# Fitting a helical minibinder to a HEPN domain

A protein surface rich in charged and polar side chains is difficult to bind. Water already satisfies such groups, so a partner must repay their burial with well-placed salt bridges and hydrogen bonds. The site studied here, on a HEPN domain-containing protein from Pseudomonadota, posed this problem: acids and bases lay interspersed with a few aromatic and aliphatic side chains.

Target sequence: MTPEALMSKAVRALESARLLLGSGDIDGACNRAYFAMFDAAKAALIELVPDIDPALAKTHSGLISAFSLHLVKGGTLPVEMGRSLNRAHETRQIADYTGDKVSLEQAKVLVEQASLFVETAHARIRAAP

Starting minibinder, 67 residues: MFERLIYRVRIAKRGFVRAMRRRAARNPPAANPDDEEEIVDALDDLFQDIEDKLLQMVIEYEERAAQ

Modelled complex:
């Protein structure tokens, strides 16, 4: 999938997250916000890291590690984006698969972080020569 | 109606993952080149696409109803 297609998918997931948050579906909002970040992170890896090893992205954890290693530690993207992506992944796992509750406040913060993440990744991709 | 479908899809995914994890617990860890995380993540990605399409249909339906 192309970086452009992944960014479009990320924007749609973010729209869905806002819809679900507004309707009170906290678990769904967390899920969509995470996937917005995940798809944007994949787009950034493909666009900004030449010769990235596709085997490093067999799992979500592997993709998140590759994002941190190649884009955050390399200085291409802010450290806060690596932290946000990790936190989103953890919160989404709780919302999807445990009986533990995610608060409305946590979901609002996550959707805000997803919005900033997608915008920042997209701007960096568009700035690439 | 679409909200009920989205909820049912979500419940089905959780049910499948729970059943798969119970099967893995009965078969203690042998070296498995295809670990559970890869399968669960592939299912998550598949269900993301289904849920996105359902949610987009809800958005479009509500926009038409408001005209």
């Amino acid at each position: 999938m192309t970086p452009e297609a992944l960014m479009s998918k990320a924007v749609r997931a973010l729209e869905s997250a806002r819809l679900l948050l507004g309707s009170g579906d906290i678990d769904g909002a967390c899920n969509r916000a995470y996937f917005a970040m995940f798809d944007a992170a994949k787009a950034a890896l493909i666009e900004l890291v030449p010769d990235i090893d596709p085997a490093l992205a067999k799992t979500h954890s592997g993709l998140i590690s590759a994002f941190s290693l190649h884009l955050v530690k390399g200085g291409t993207l802010p450290v806060e984006m690596g932290r946000s992506l990790n936190r989103a992944h953890e919160t989404r796992q709780i919302a999807d698969y445990t009986g533990d509750k995610v608060s409305l406040e946590q979901a609002k913060v996550l959707v805000e972080q997803a919005s900033l993440f997608v915008e920042t990744a997209h701007a960096r991709i568009r700035a690439a020569p | 109606m679409f909200e009920r479908l989205i909820y049912r899809v979500r419940i089905a995914k959780r049910g499948f993952v729970r059943a798969m994890r119970r099967r893995a617990a009965r078969n203690p860890p042998a070296a498995n080149p295809d670990d559970e995380e890869e399968i669960v993540d592939a299912l998550d990605d598949l269900f993301q696409d289904i849920e996105d399409k359902l949610l987009q249909m809800v958005i479009e339906y509500e926009e038409r109803a408001a005209q």

Every structure and outcome below reflects a computed prediction of the interface, not a laboratory measurement. Each mutant was made from and compared with the template, the best design up to that point. The first template, the starting sequence, could not be placed reliably on the target.

## Lys13→Arg

Lys13, in the binder's first helix, had no assignable partner. With arginine there, the design ranked higher and became the template. Arg13 formed a salt bridge with target Asp96 and a hydrogen bond to Tyr97, despite lying near the target's Arg92. Its broad guanidinium group probably joined these partners more readily than a lysine amine could.

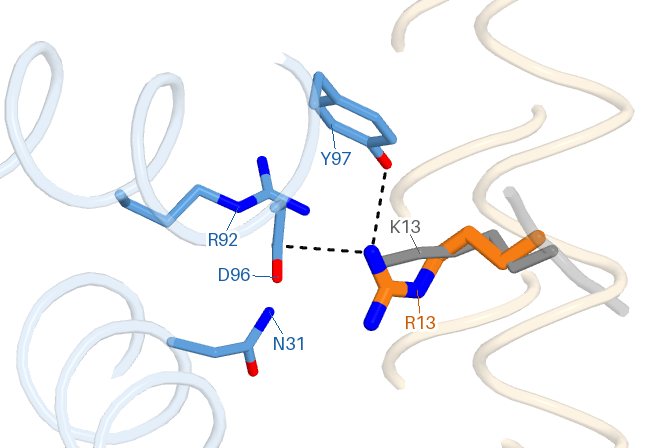
Lys13→Arg, with the old side chain gray, the new one orange, and target Asn31, Arg92, Asp96 and Tyr97 blue. Throughout, dashed lines are the polar contacts of just the one model drawn; a bond that most other predictions lack is treated as absent in the text.

## Arg13→His/Val17→Trp/Asp41→Ser/Asp52→Asn

Binder Arg13 engaged target Asp96 and Tyr97, and Val17 rested against that tyrosine. In the second helix, Asp41 lay against target Thr59 and His60, hydrogen-bonding to the latter's backbone, while Asp52 paired with target Arg32. The mutant ranked far lower. No dependable binding mode remained, plausibly through lost charge pairs and added bulk, though no single mutation could be blamed.

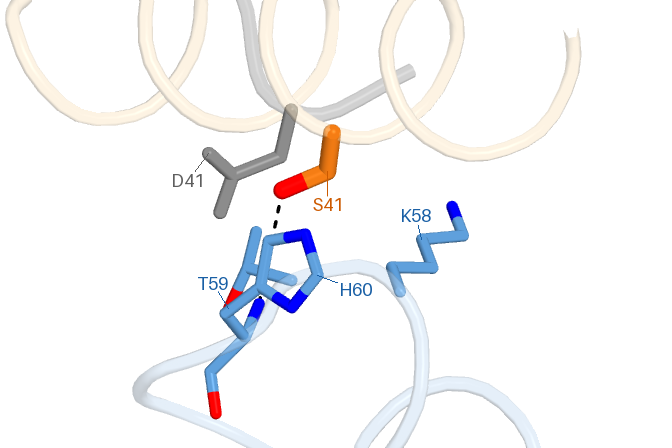
Asp41→Ser beside target Lys58, Thr59 and His60.

## Arg14→Lys/Gln48→Arg/Asp49→Glu/Val58→Leu

Binder Arg14 formed salt bridges with target Asp27 and Asp96, hydrogen-bonded to nearby backbone and touched Tyr97. Gln48 hydrogen-bonded to target Asn31 and Arg32 and leaned on Phe35, Asp49 paired with target Lys9, and Val58 had no lasting partner. The modelled interaction got stronger, and all four mutations were kept.

Arg48 stayed on Phe35 and gained a salt bridge to target Asp39, although near the positive Lys9 and Arg32. Leu58 reached target Leu19, Glu49 preserved the Lys9 pairing, and Lys14 retained only packing against Asp96 and Tyr97. The new charge pair and nonpolar contact may have outweighed the losses, which included binder Arg18's hold on Tyr97.

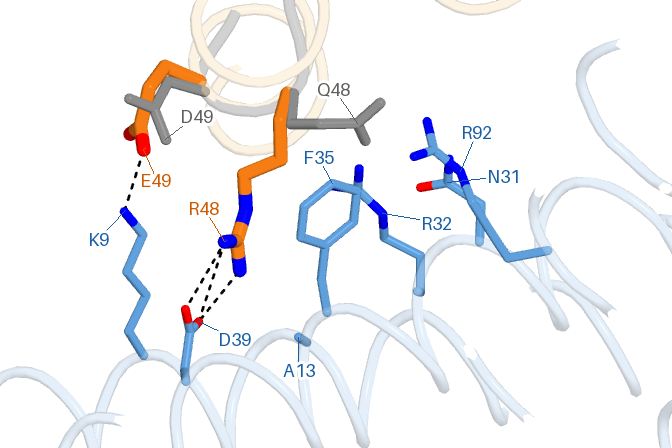
Gln48→Arg/Asp49→Glu among target residues including Lys9, Arg32, Phe35 and Asp39.

## Asn32→Pro

Asn32 sat in the binder's loop without persistent target contact. Proline was inferior by the score. It too had no partner, but binder Arg21 lost its hydrogen bond to target Gln93 as contacts shifted elsewhere. A stiffer loop may have altered how the helices sat.

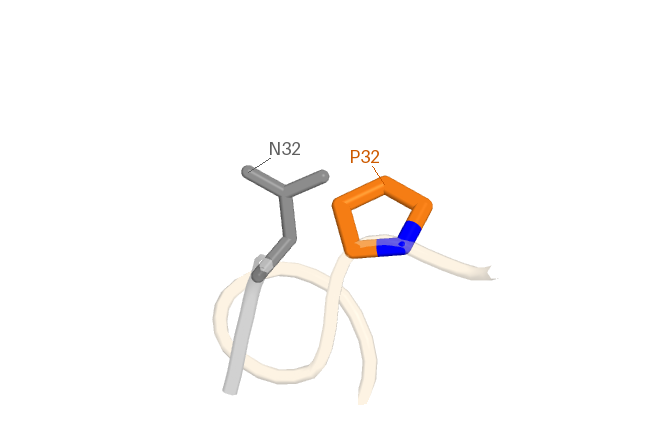
Asn32→Pro, with no target residue near enough to draw.

## Val17→Ala

Binder Val17 lay against target Tyr97. Trimming it to alanine made the modelled interaction much weaker. Ala17 still touched the tyrosine, but binder Lys14 no longer did, and Arg21 released target Gloss-free Gln93. Valine's branched side chain probably supported the fit around the ring.

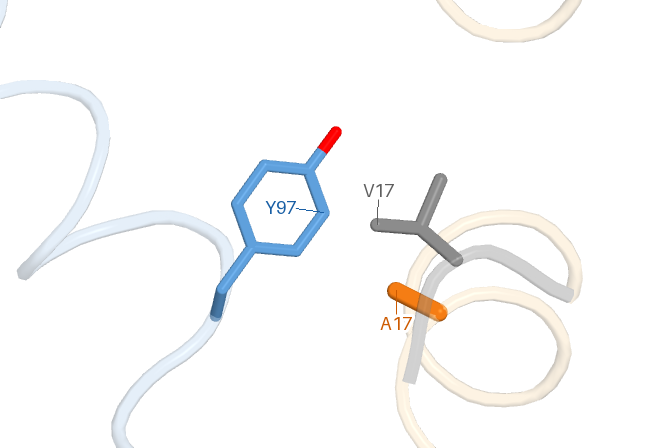
Val17→Ala next to target Tyr97.

## Arg10→Gln/Arg21→Lys/Asn32→Pro/Met57→Ala

Binder Arg10 paired with target Asp25 and Arg21 hydrogen-bonded to target Gln93, whereas Asn32 and Met57 had no regular partners. This combination ranked far lower, and its position on the target became uncertain. Losing the arginines was a plausible cause, but the unfavorable loop proline was also present.

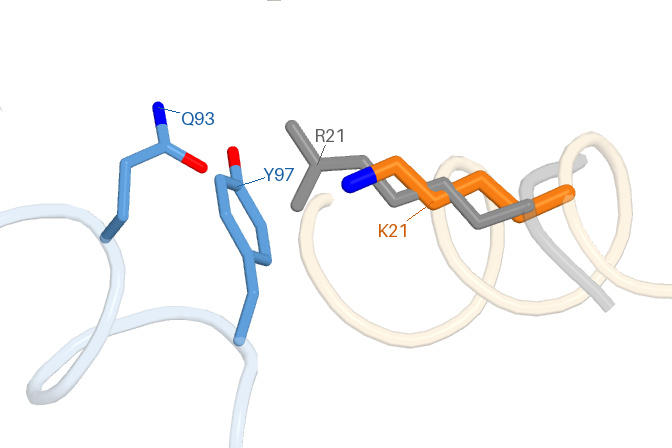
Arg21→Lys with target Gln93 and Tyr97.

## Glu3→Arg

Glu3, near the binder's amino terminus, made no consistent contact. The arginine mutant was superior by the score and became the template. Arg3 only grazed target Ser23, while binder Asp44 gained packing on target Tyr97 and contacts with target His60 and Leu19 lapsed elsewhere. These changes did not clearly explain the gain.

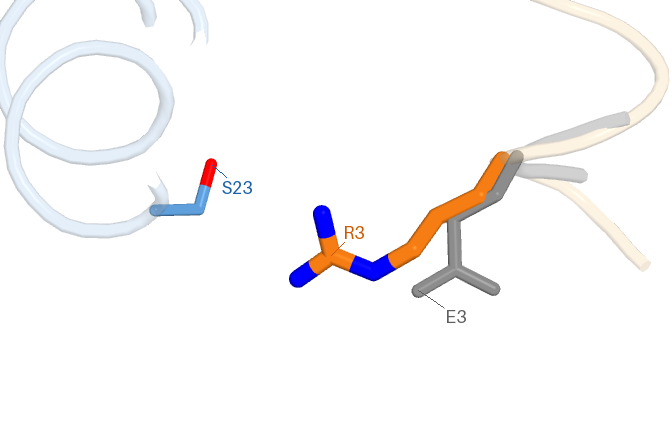
Glu3→Arg near target Ser23.

## Glu63→Arg

Binder Glu63 lay close to another acid, target Glu15. Reversing its charge left the rank about the same, so the template stood. Arg63 found no stable partner, suggesting that the repulsion had cost little.

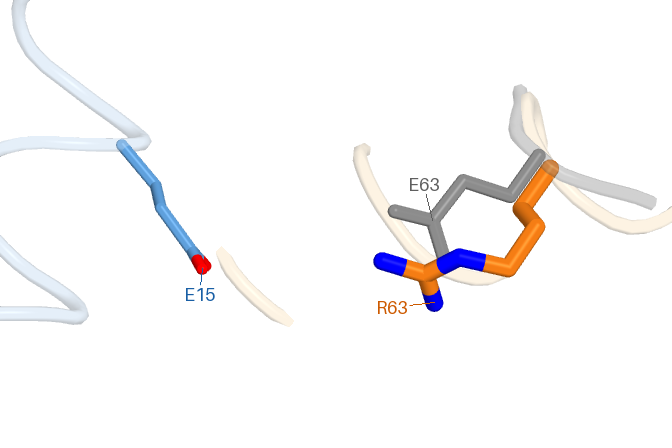
Glu63→Arg and target Glu15.

## Lys53→Pro

Lys53, in the binder's second helix, had no sustained contact with the target. The modelled interaction was essentially unchanged by proline, which was not adopted. Pro53 likewise had no partner. Because proline usually disrupts helices, this tolerance deserved caution.

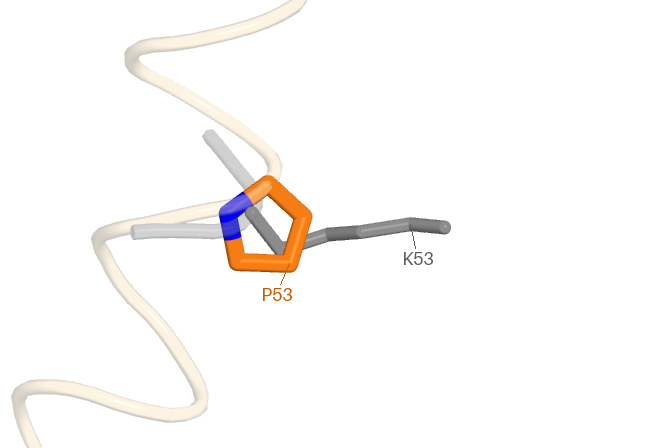
Lys53→Pro, with no target residue within drawing range.

## Arg13→Gly

Binder Arg13 linked target Asp96 and Tyr97. Without its side chain, the design was far inferior by the score. Gly13 held neither partner, and binder Lys14 and Asp44 also lost packing on the tyrosine. The arginine apparently organized this patch, although glycine may also have loosened the helix.

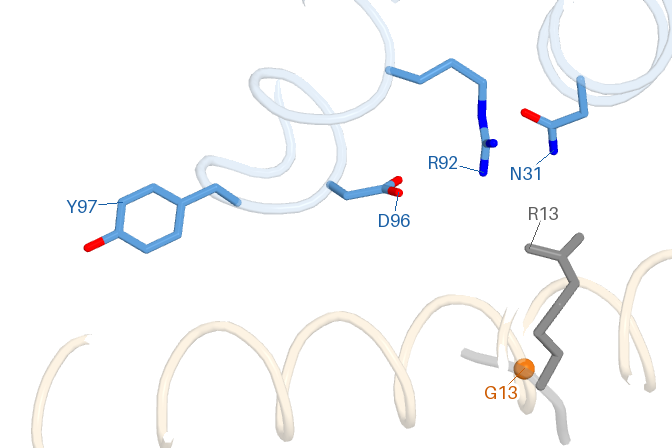
Arg13→Gly with target Asn31, Arg92, Asp96 and Tyr97.

## Phe16→Ala

Binder Phe16 did not regularly touch the target. The alanine mutant ranked about level with the template and was not retained. Ala16 also stayed out of the interface, so the ring appeared dispensable for recognition.

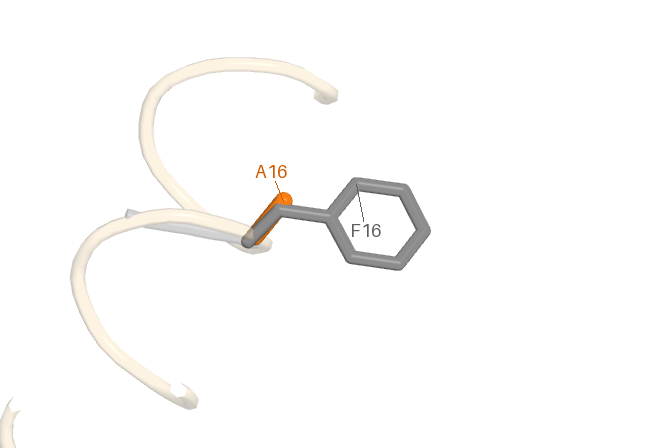
Phe16→Ala, with no target residue close enough to show.

## Asn32→Pro/Ile59→Val

Binder Asn32 had no partner, but Ile59 nestled against target Glu15 and Ser16. Together, the mutations made the modelled interaction much weaker. Val59 merely brushed target Leu19, and binder Arg21 again lost target Gln93. Reduced packing may have added to the penalty that proline had shown in an earlier template.

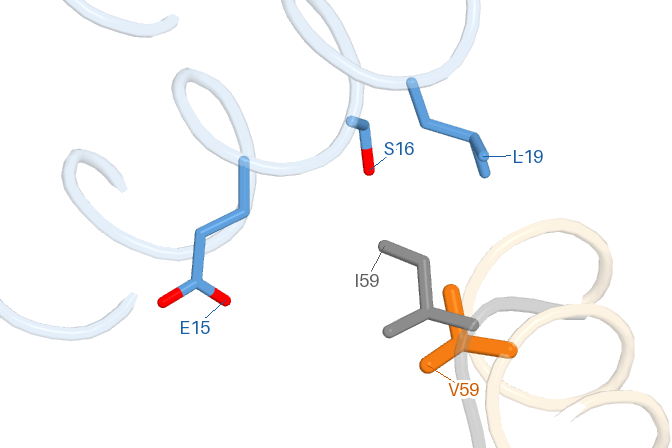
Ile59→Val beside target Glu15, Ser16 and Leu19.

## Ile39→Leu/Asp44→Met

Binder Ile39 lay outside the interface, while Asp44 formed a salt bridge with target Arg92 and a hydrogen bond to Tyr97. The double mutant ranked far lower. Met44 offered only packing against Arg92, and binder Arg13 lost its own hydrogen bond to Tyr97. Removing the carboxylate was the likelier cause, since it may also have eased repulsion between those arginines, but it was not tested alone.

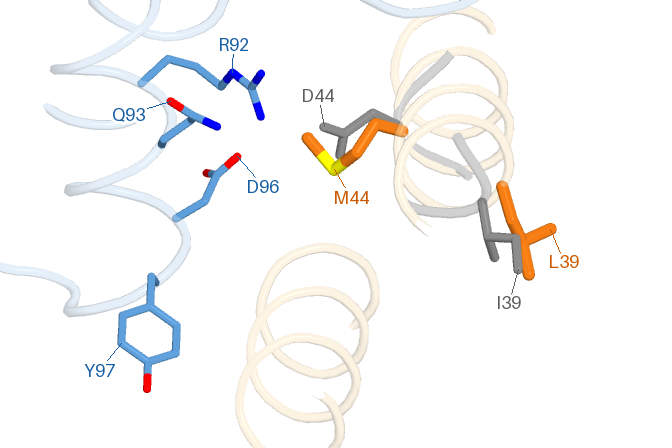
Ile39→Leu/Asp44→Met with target Arg92, Gln93, Asp96 and Tyr97.

## Arg10→Pro/Glu62→Met

Binder Arg10 paired with target Asp25, and Glu62 skimmed target Leu19. A large drop in rank followed their replacement. Met62 settled against Leu19, but Pro10 had no partner. The added nonpolar contact seemingly could not offset a lost salt bridge and possible helix distortion.

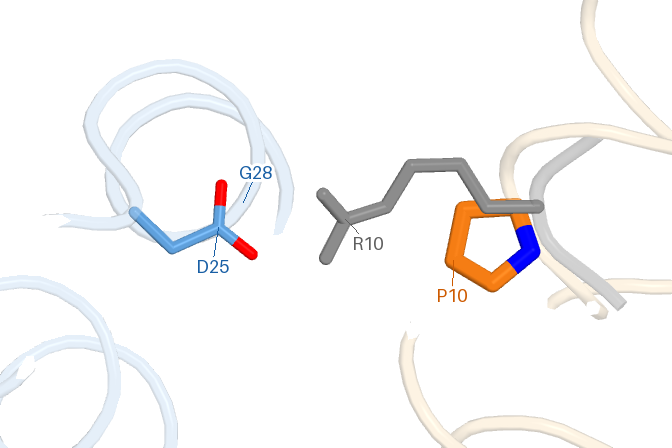
Arg10→Pro near target Asp25 and Gly28.

## Glu51→Met

Binder Glu51 made only glancing contact with target Arg32. Methionine proved far inferior by the score, leaving no trustworthy binding geometry. So slight a contact hardly explained this, although Glu51 had formed a salt bridge with Arg32 in several other mutants, hinting that its charge mattered.

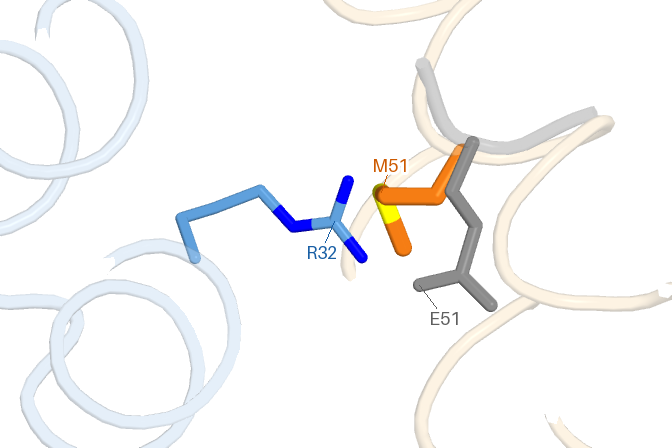
Glu51→Met beside target Arg32.

## Lys14→Thr

Binder Lys14 stretched along target Asp96 and Tyr97. With threonine, the modelled interaction became much weaker. Thr14 scarcely reached Asp96, and binder Arg13 and Val17 both lost their hold on Tyr97. Arginine and lysine had each covered this patch, so side-chain length probably mattered.

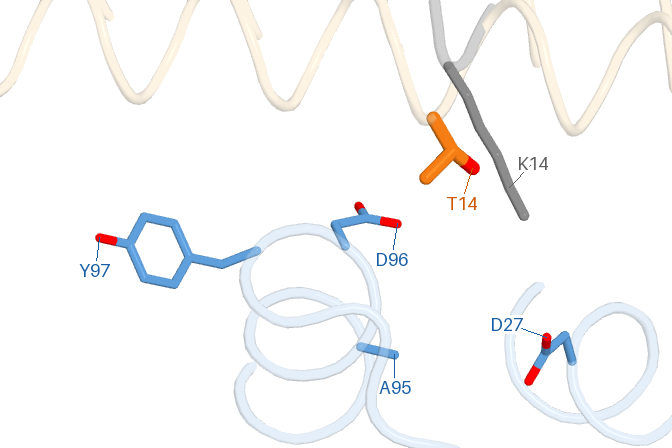
Lys14→Thr with target Asp27, Ala95, Asp96 and Tyr97.

## Glu51→Lys

This mutation reversed the charge of binder Glu51, at the fringe of target Arg32. The design ranked far lower and could no longer be positioned with confidence. Since neutral methionine had also fared badly, loss of the acid was a better explanation than new repulsion alone.

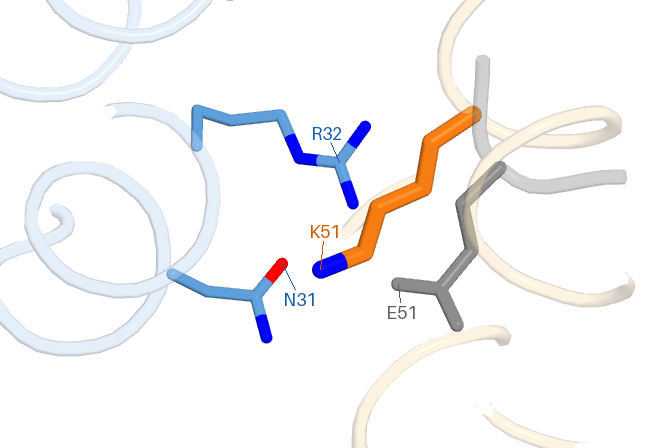
Glu51→Lys near target Asn31 and Arg32.

## Met20→Val/Glu63→Arg

Binder Met20 had no enduring target contact, and Glu63 sat near the like-charged target Glu15. The pair was superior by the score and was kept. Val20 remained out of contact, Arg63 lightly touched Glu15, and binder Asp45 regained packing on target His60. Glu63→Arg alone had restored that packing without benefit, which implicated Val20, alone or in combination, for reasons the contacts did not reveal.

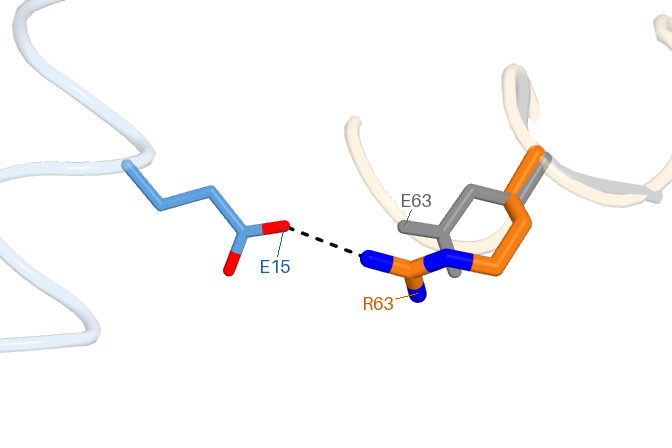
Glu63→Arg alongside target Glu15.

## The resulting design

This last mutant was the best overall, ranking far higher than the start, with a confidently predicted interface. It carried Glu3→Arg/Lys13→Arg/Arg14→Lys/Met20→Val/Gln48→Arg/Asp49→Glu/Val58→Leu/Glu63→Arg.

Final sequence: MFRRLIYRVRIARKGFVRAVRRRAARNPPAANPDDEEEIVDALDDLFREIEDKLLQMLIEYERRAAQ

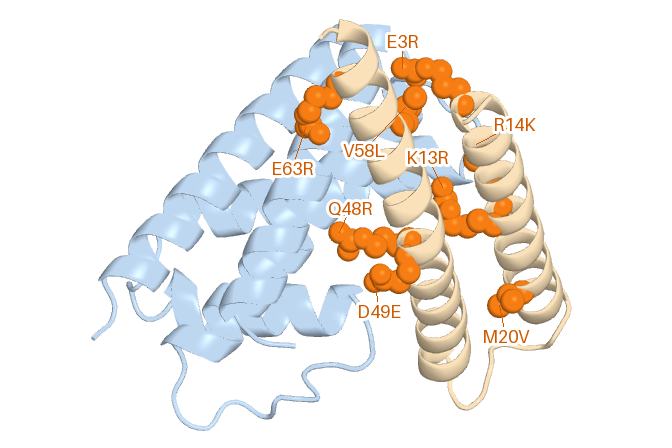
The final complex, with the target pale blue, the binder pale orange and side chains differing from the start as orange spheres.

## What the target asked of a binder

The predictions favored a closely fitted cluster around target Asp96 and Tyr97: arginine at binder position 13, a long side chain at 14 and valine rather than alanine at 17. Aspartate at 44, facing target Arg92, and arginines at 10 and 21, facing target Asp25 and Gln93, also appeared useful, though they were changed only in combinations.

Along the second helix, the favored designs matched the target's bases with acids, at 49 for Lys9 and at 51 and 52 for Arg32. Binder Asp41 and Asp45 met target His60, and Arg48 spanned target Phe35 and Asp39. Aliphatic side chains at 55, 58 and 59 covered the target helix bearing Ser16, Leu19 and Leu20.

The predictions disfavored shortening the side chains around target Tyr97, placing proline at binder loop position 32, and removing the acid at binder position 51, however marginal its contact looked.